# Substitutions in a nanobody against an archaeal K Homology domain-containing protein

The target was a K Homology domain-containing protein from Archaea.

Target sequence: MIKTINMQVMRYINLFAKISKIPPKHCFLYNNTIIFVVPENKVSLAIGENGSNIKKISKILERKIKVVMQPNGVEDAEKFIATIIYPTEMKGVEIDGEHLIINAGSQNKAMLIGRNKVRLEEMKKIIKNYFGKELRIV

Starting nanobody, numbered sequentially along the chain: EVKLVESGGGLVQPGGSLRLSCAASGFTIRYNDMGWYRQTPGKQRDLVADITYRGRTNYGDSVKGRFTISRDNTKNTVYLQMNSLKPEDTAVYYCAAKLSGYYGVDYWGQGTQVTVSS

The two are predicted to dock like this:
């Protein structure tokens, strides 16, 4: 079944586009943060001078938000994931056939999995949607 | 804690050279666009040079051809090589990290003074 955008996601998209003047390509949740995906060449414009647009949007929504670039294939996967998970760190990303492997290191693996595996399941969906890969965290 | 520390400023004669360094801690510069800005009293900070995480550079018109920005991700450091310095280059120089997409917060160093005078 093709998933449809709910009314709350449409509200986020419309507000973001109104304030930043950049319509996002996608919008999703990760770790209680609203992630807006924009074209690479529009990231700075969407953020605004000294982060003015992002600060305004975050204040109105009373939510943490991030702007990330639309990845151009798996070559951008490491930066894409790094931006989404920040301030949690990882050692890197490798592609192994149908798997995308996040090398977390023992310190950060639990943080990336999250309570009741919530962050793991969120990231699995993101990785499948953007890269068509099955996520593993090591 | 994210921290940017500039060094390498000082007094230099016109036509001279300086190399500024910006050491980052608390995050890796590998995934971040970095930049150098400068400010004279009473004015806004002006872009001097920036470098994307992939290494693409951009320069302000007044420094193009004279200044070079570079990055060394293994040392977590960004550099600004300043050649053919002019009195107009006198300013406090700031390193900045654009942690794009994270709360809309830019991080700035404390600045280093560059003075170009006879």
């Amino acid at each position: 079944m093709i998933k449809t955008i709910n009314m709350q996601v449409m509200r986020y998209i419309n507000l973001f586009a109104k304030i930043s003047k950049i319509p996002p390509k996608h919008c999703f949740l990760y770790n209680n943060t609203i992630i807006f995906v924009v074209p690479e060449n529009k990231v700075s414009l969407a953020i605004g001078e000294n982060g003015s647009n992002i600060k305004k949007i975050s204040k109105i929504l009373e939510r943490k938000i991030k702007v990330v670039m639309q990845p151009n294939g798996v070559e951008d996967a490491e930066k894409f994931i790094a931006t989404i998970i920040y301030p949690t760190e990882m050692k890197g990303v490798e592609i192994d056939g149908e798997h995308l492997i996040i090398n977390a290191g023992s310190q950060n693996k639990a943080m990336l999995i999250g309570r009741n595996k919530v962050r793991l399941e969120e990231m699995k969906k993101i990785i499948k949607n953007y890269f068509g890969k099955e996520l593993r965290i090591v | 804690e994210v921290k940017l520390v500039e060094s390498g400023g000082g007094l230099v004669q016109p036509g001279g050279s300086l190399r500024l360094s910006c050491a980052a801690s608390g995050f890796t510069i590998r995934y971040n666009d970095m930049g150098w800005y400068r400010q004279t009293p009473g004015k806004q900070r002006d872009l001097v040079a920036d470098i994307t995480y992939r290494g693409r550079t951009n320069y302000g018109d007044s420094v193009k051809g004279r200044f070079t920005i570079s990055r060394d991700n293994t040392k977590n450091t960004v550099y600004l090589q300043m050649n053919s310095l002019k009195p107009e280059d006198t300013a406090v120089y700031y390193c900045a990290a654009k942690l794009s997409g994270y709360y809309g917060v830019d991080y700035w160093g404390q600045g280093t003074q560059v003075t170009v005078s006879s």

Every structure and every shift in binding described here came from computation, and none was checked by experiment.

## Design 1: T28R+Y53W

The first design made the substitutions T28R in CDR1 and Y53W in CDR2. The starting nanobody had no reliable placement on the target, so neither old residue had contacts to describe. The pair was expected to help greatly, and this design became the parent.

Binder W53 hydrogen-bonded to target E40 and lay against target M69 and K79, while binder R28 only grazed target E89. Tryptophan offers a broad nonpolar face and a hydrogen-bond donor, which plausibly suited this mixed patch, although the two substitutions were not separated.

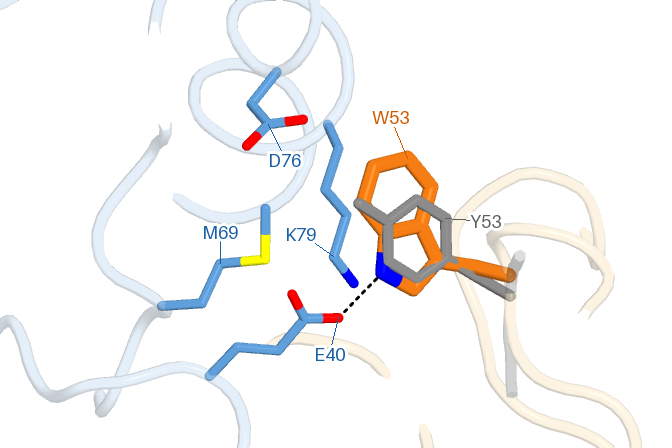
Y53W beside target E40, M69, D76 and K79, with the old side chain gray, the new one orange and target residues blue. Only one of the repeated predictions is pictured each time, with dashes for its possible hydrogen bonds; the text counts only contacts that most of the models share.

## Design 2: Y31A+R54N

Y31A shortened a CDR1 tyrosine that rested against target E78, K79 and A82, hydrogen-bonding to E78 and, through its backbone, to K79. R54N replaced a CDR2 arginine that formed salt bridges with target E40 and D76.

Together they were expected to hurt badly, and the parent was kept. No dependable binding arrangement remained. Losing the ring, the positive charge or both could have been responsible.

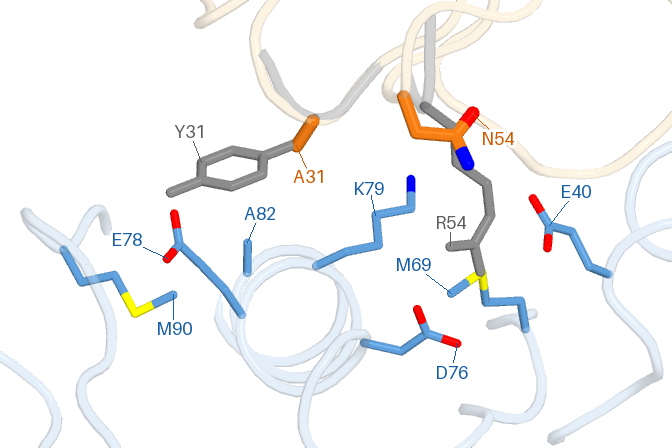
Y31A+R54N laid onto the parent's pose, near target E40, D76, E78, K79 and A82.

## Design 3: Y31F+R54T

Here binder Y31 kept its ring but gave up the hydroxyl that bonded to target E78, and threonine replaced the R54 that bridged target E40 and D76.

This pairing was also expected to hurt severely and was discarded. The nanobody could not be placed with confidence, suggesting that a ring alone was insufficient once both hydroxyl and charge were gone.

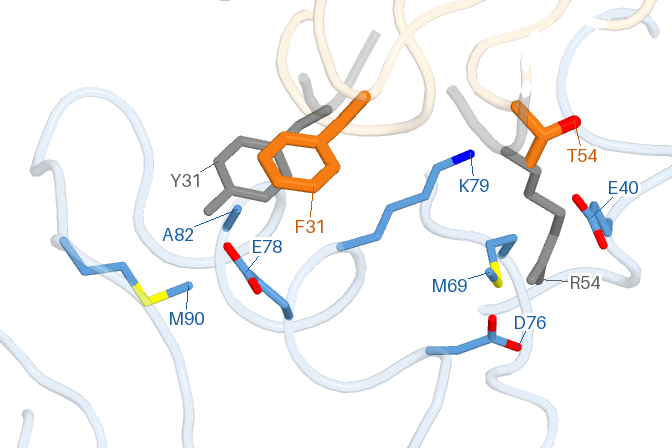
Y31F+R54T with target residues including E40, D76, E78 and K79.

## Design 4: Y31Q

Y31Q altered only the tyrosine lying on target E78, K79 and A82. On its own, it was expected to hurt greatly, so the parent stood.

Again no trustworthy pose emerged. Glutamine can donate hydrogen bonds, but probably could not reproduce the way tyrosine held a flat surface and a hydroxyl against this target helix.

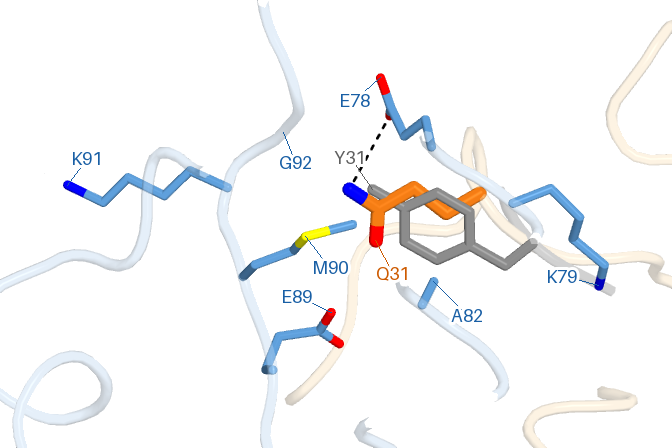
Y31Q near target E78, K79, A82 and M90.

## Design 5: W53Q

Glutamine next replaced binder W53, which bonded to target E40 and covered target M69 and K79. The change was expected to hurt by a wide margin and was dropped.

The model gave no convincing complex. Since glutamine retains a donor, the missing ingredient was likely the large ring, which suits methionine and the hydrocarbon stem of lysine.

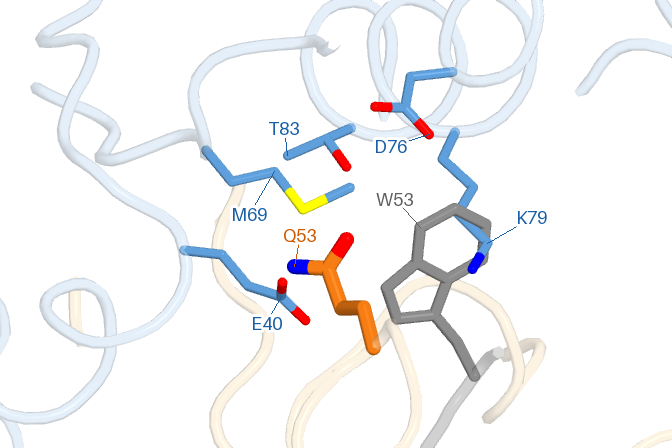
W53Q among target E40, M69, D76, K79 and T83.

## Design 6: S100W+G104S

These substitutions enlarged two CDR3 residues. Binder S100 had hydrogen-bonded to target K79, and binder G104 had shared a backbone hydrogen bond with target G51. The combination was expected to hurt and was not adopted.

Binder W100 leaned on target E40, M69 and K79, without serine's hydrogen bond. Binder S104 kept the backbone bond and met target I47, while binder Y102 reached target K66. The added packing may not have repaid the lost polar interaction, or the loop may have needed glycine's flexibility.

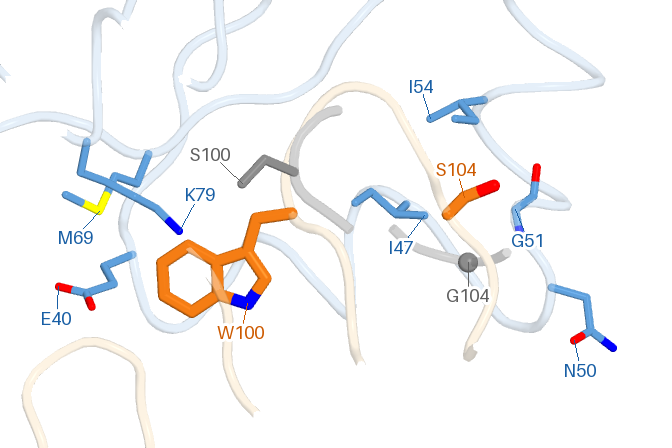
S100W+G104S with target residues including E40, I47, G51, M69 and K79.

## Design 7: V105E

V105E put a negative charge at a CDR3 position where valine had made no lasting target contact. It was expected to help, and it joined the parent.

Binder E105 lay alongside K55 on a target helix and formed a salt bridge with it. The gain probably came from giving an idle position a partner of opposite charge.

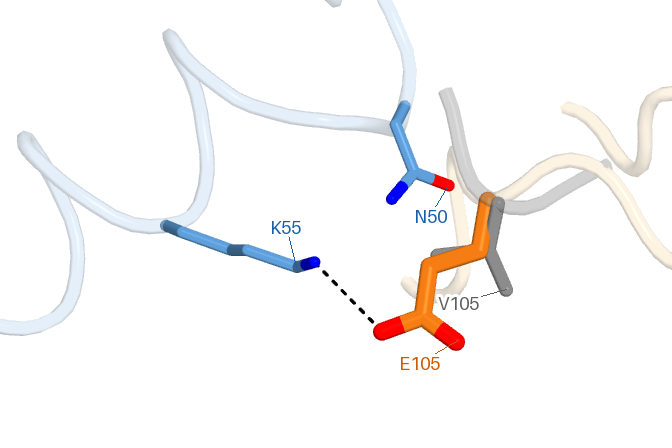
V105E beside target N50 and K55.

## Design 8: G101A

G101A added a methyl group to a CDR3 glycine that brushed target K66, V67 and T83. Predicted binding was essentially unchanged, and design 7 remained the parent.

Binder A101 sat more firmly against target K66 and T83, but that extra contact apparently added little.

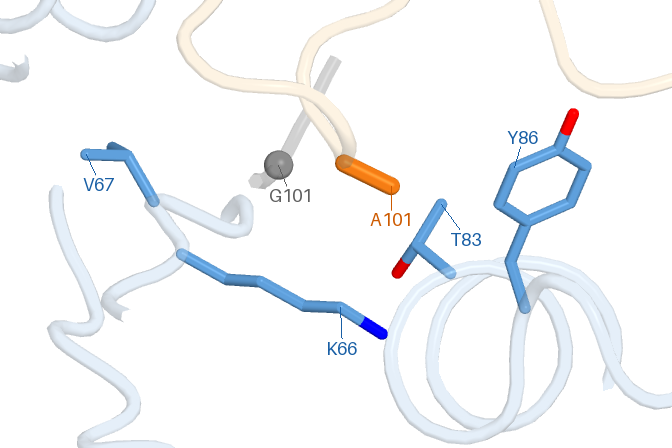
G101A near target K66, V67, T83 and Y86.

## Design 9: G101A+Y103G

G101A returned at the glycine bordering target K66, V67 and T83, now with Y103G, which removed a CDR3 ring that only skimmed target I54. The two were expected to help, and both were carried forward.

The nanobody shifted. Its A101 met target I47 and made a backbone-to-backbone hydrogen bond with V67 on a target strand, while its G103 lightly touched target K66. Binder L99 settled on target Y86, and binder Y102 bonded to target K79 and contacted target T83. Because G101A alone had been neutral, Y103G appeared necessary for the gain, perhaps by letting the loop reseat.

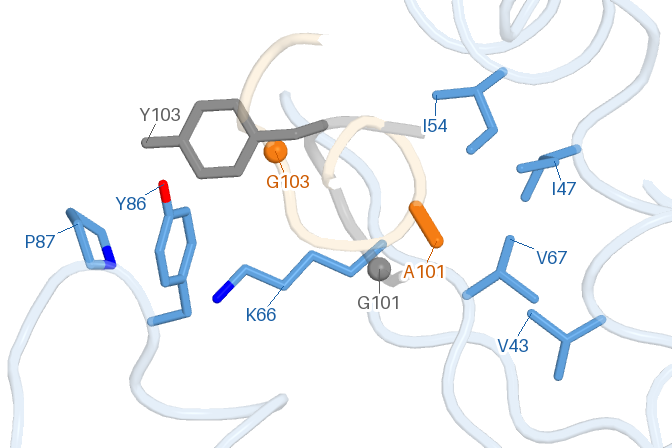
G101A+Y103G with target residues including I47, I54, K66, V67 and Y86.

## Design 10: W53E+L99I

W53E exchanged the tryptophan facing target E40, M69 and K79 for an acid, and L99I moved the branch point of the leucine on target Y86. This design was expected to hurt heavily, leaving design 9 as the parent.

No reliable pose survived. Removing the ring and placing a negative charge near target E40 was a plausible cause, consistent with W53Q, though L99I was not isolated.

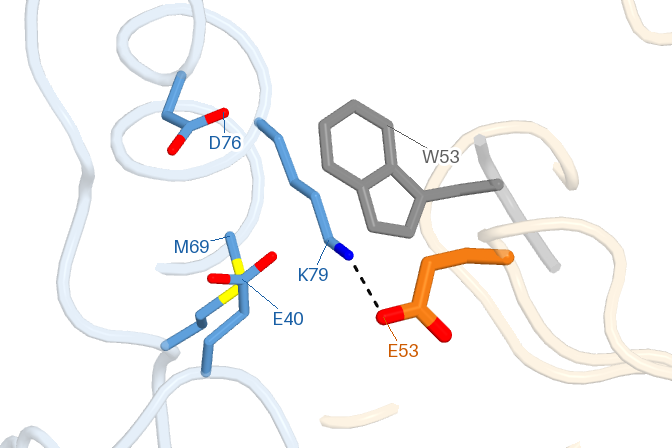
W53E beside target E40, M69, D76 and K79.

## Design 11: W53Y+E105V

Two positions reverted to their starting residues. Binder W53 still engaged target E40, M69 and K79, whereas binder E105 had no persistent partner in this parent. The reversions were expected to hurt greatly and were rejected.

The nanobody adopted a different pose, in which neither Y53 nor V105 held a target contact. Tyrosine seemed unable to stand in for the larger tryptophan, although the lost glutamate may also have mattered.

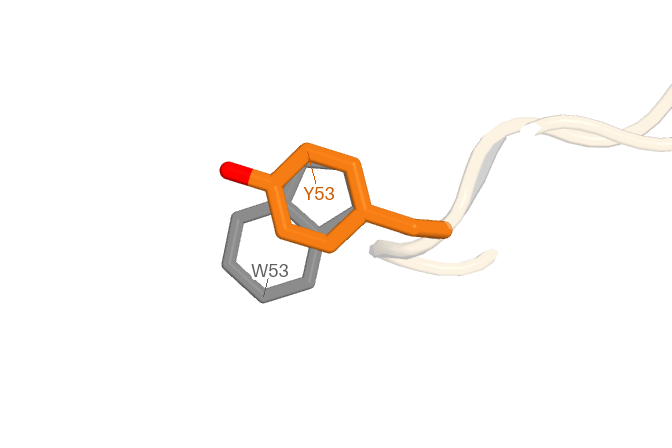
W53Y with the parent laid onto the new pose and no target residue near enough to draw.

## Design 12: R28Y+Y31T

Both substitutions fell in CDR1, where R28 hydrogen-bonded to the backbone of target M90 and Y31 engaged target E78, K79 and A82. They were expected to hurt substantially, and neither was retained.

Binder Y28 rested on target E89 instead. Binder T31 kept tyrosine's packing partners and backbone bond, but lost the hydrogen bond to target E78. A new bond from binder R30 to the backbone of target K91 did not compensate. As with earlier variants, tyrosine's ring and far-reaching hydroxyl were probably missed, though R28Y may have contributed.

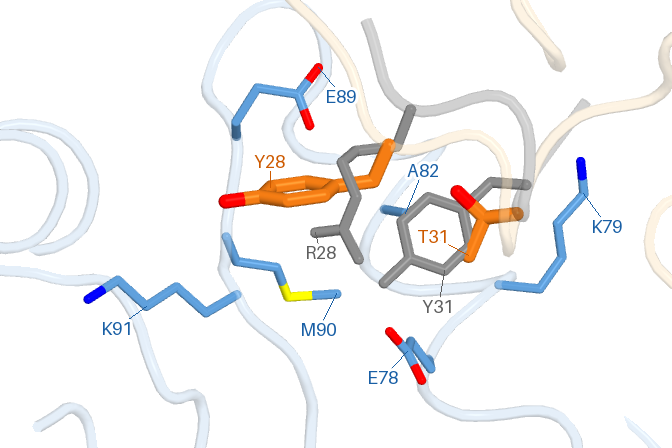
R28Y+Y31T near target E78, K79, A82, E89, M90 and K91.

## Design 13: Y102L

Y102L replaced a CDR3 tyrosine that contacted target V68, T83 and Y86 and hydrogen-bonded to target K79. It was expected to make little difference, and the parent stayed.

Binder L102 retained only target Y86, which binder L99 released, while the backbone of binder D106 gained a bond to target N50. Either these changes balanced, or tyrosine's extra contacts had been worth little.

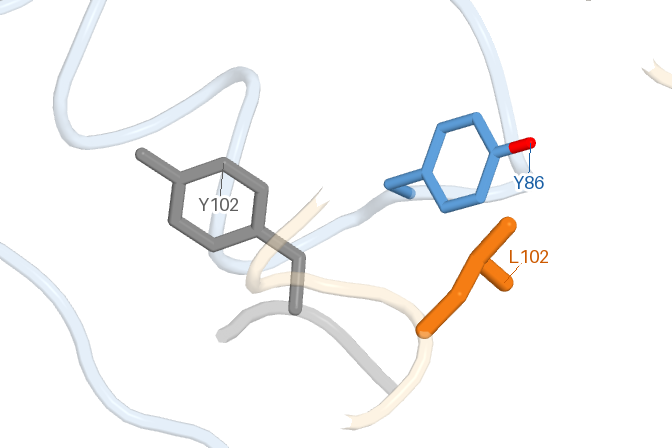
Y102L beside target Y86, with the parent laid onto the new pose.

## Design 14: L99I+Y102L+D106T

Three CDR3 residues changed together. Binder L99 had touched target Y86, binder Y102 had engaged target V68, K79, T83 and Y86, and binder D106 had grazed target N50. The trio was expected to help and became the parent.

The pose moved, leaving binder L102 on target Y86 and binder I99 and T106 without stable contacts. Target Y86 gained packing from binder A101 and a hydrogen bond from the backbone of binder G26, and binder S100 bonded to target K79. In exchange, A101 left target I47 and V67, and binder R54 lost its packing against target E40 but kept the salt bridge. The benefit likely came from this rearrangement and could not be assigned to one substitution.

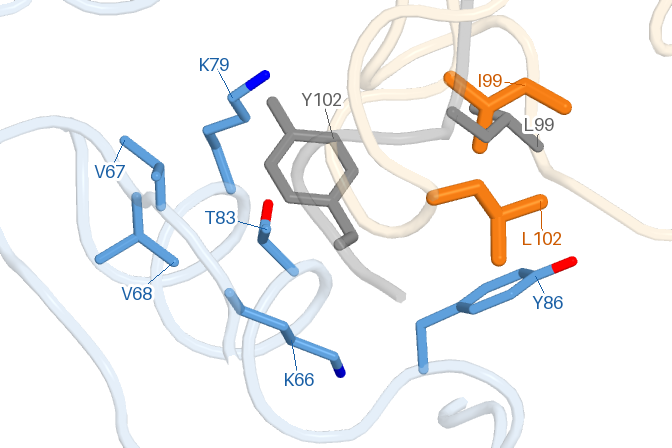
L99I+Y102L among target K66, V67, V68, K79, T83 and Y86.

## Design 15: R54S

R54S put serine in place of the arginine paired with target E40 and D76. This single substitution was expected to hurt greatly and was not kept.

Binder S54 found no steady partner, and neighboring W53 lost its hydrogen bond to target E40. Arginine's length and charge probably both engaged the acidic pair and helped position the tryptophan.

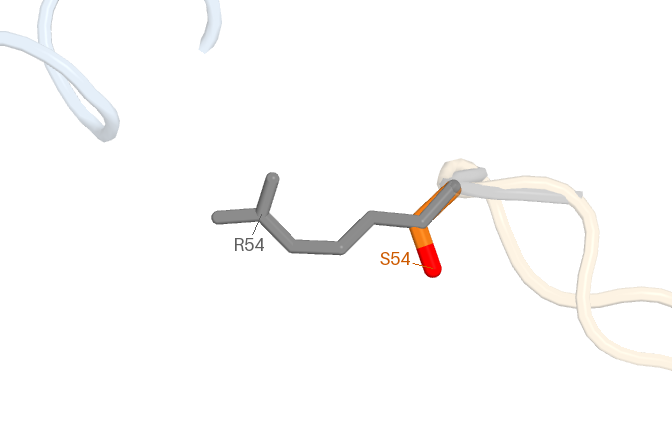
R54S with the parent laid onto the new pose and no target residue within drawing distance.

## The final design and what the target favored

Design 14 was the best overall, with a confidently modelled interface and far better predicted binding than the start. It carried T28R+Y53W+L99I+G101A+Y102L+Y103G+V105E+D106T.

Final sequence: EVKLVESGGGLVQPGGSLRLSCAASGFRIRYNDMGWYRQTPGKQRDLVADITWRGRTNYGDSVKGRFTISRDNTKNTVYLQMNSLKPEDTAVYYCAAKISALGGETYWGQGTQVTVSS

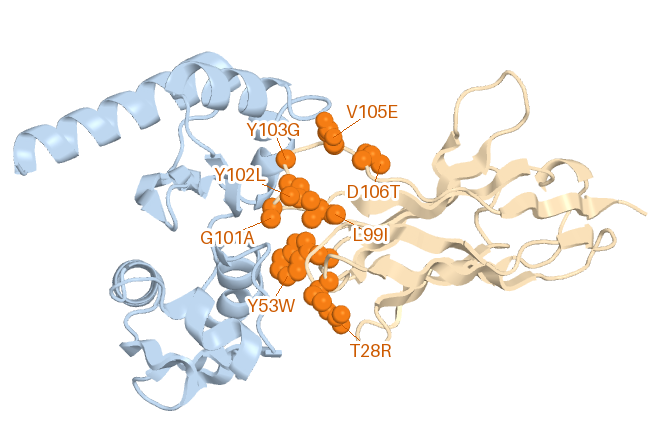
The final complex, with the target pale blue, the binder pale orange and side chains that differ from the start as orange spheres.

The predictions favored three binder anchors: tyrosine at 31 against target E78, K79 and A82, tryptophan at 53 against target E40, M69 and K79, and arginine at 54 bridging target E40 and D76. Salt bridges from binder R30 to target E78 and from binder E105 to target K55 accompanied them. In CDR3, the favored design had a small polar S100 bonding to target K79, nonpolar A101 and L102 around target Y86, and a flexible glycine at 103.

The predictions argued against shrinking either aromatic anchor, removing the charge at 54, or enlarging 100 and 104 together. They favored holding the CDR1 and CDR2 anchors fixed while varying CDR3 in combinations, since added contact alone did not reliably improve predicted binding.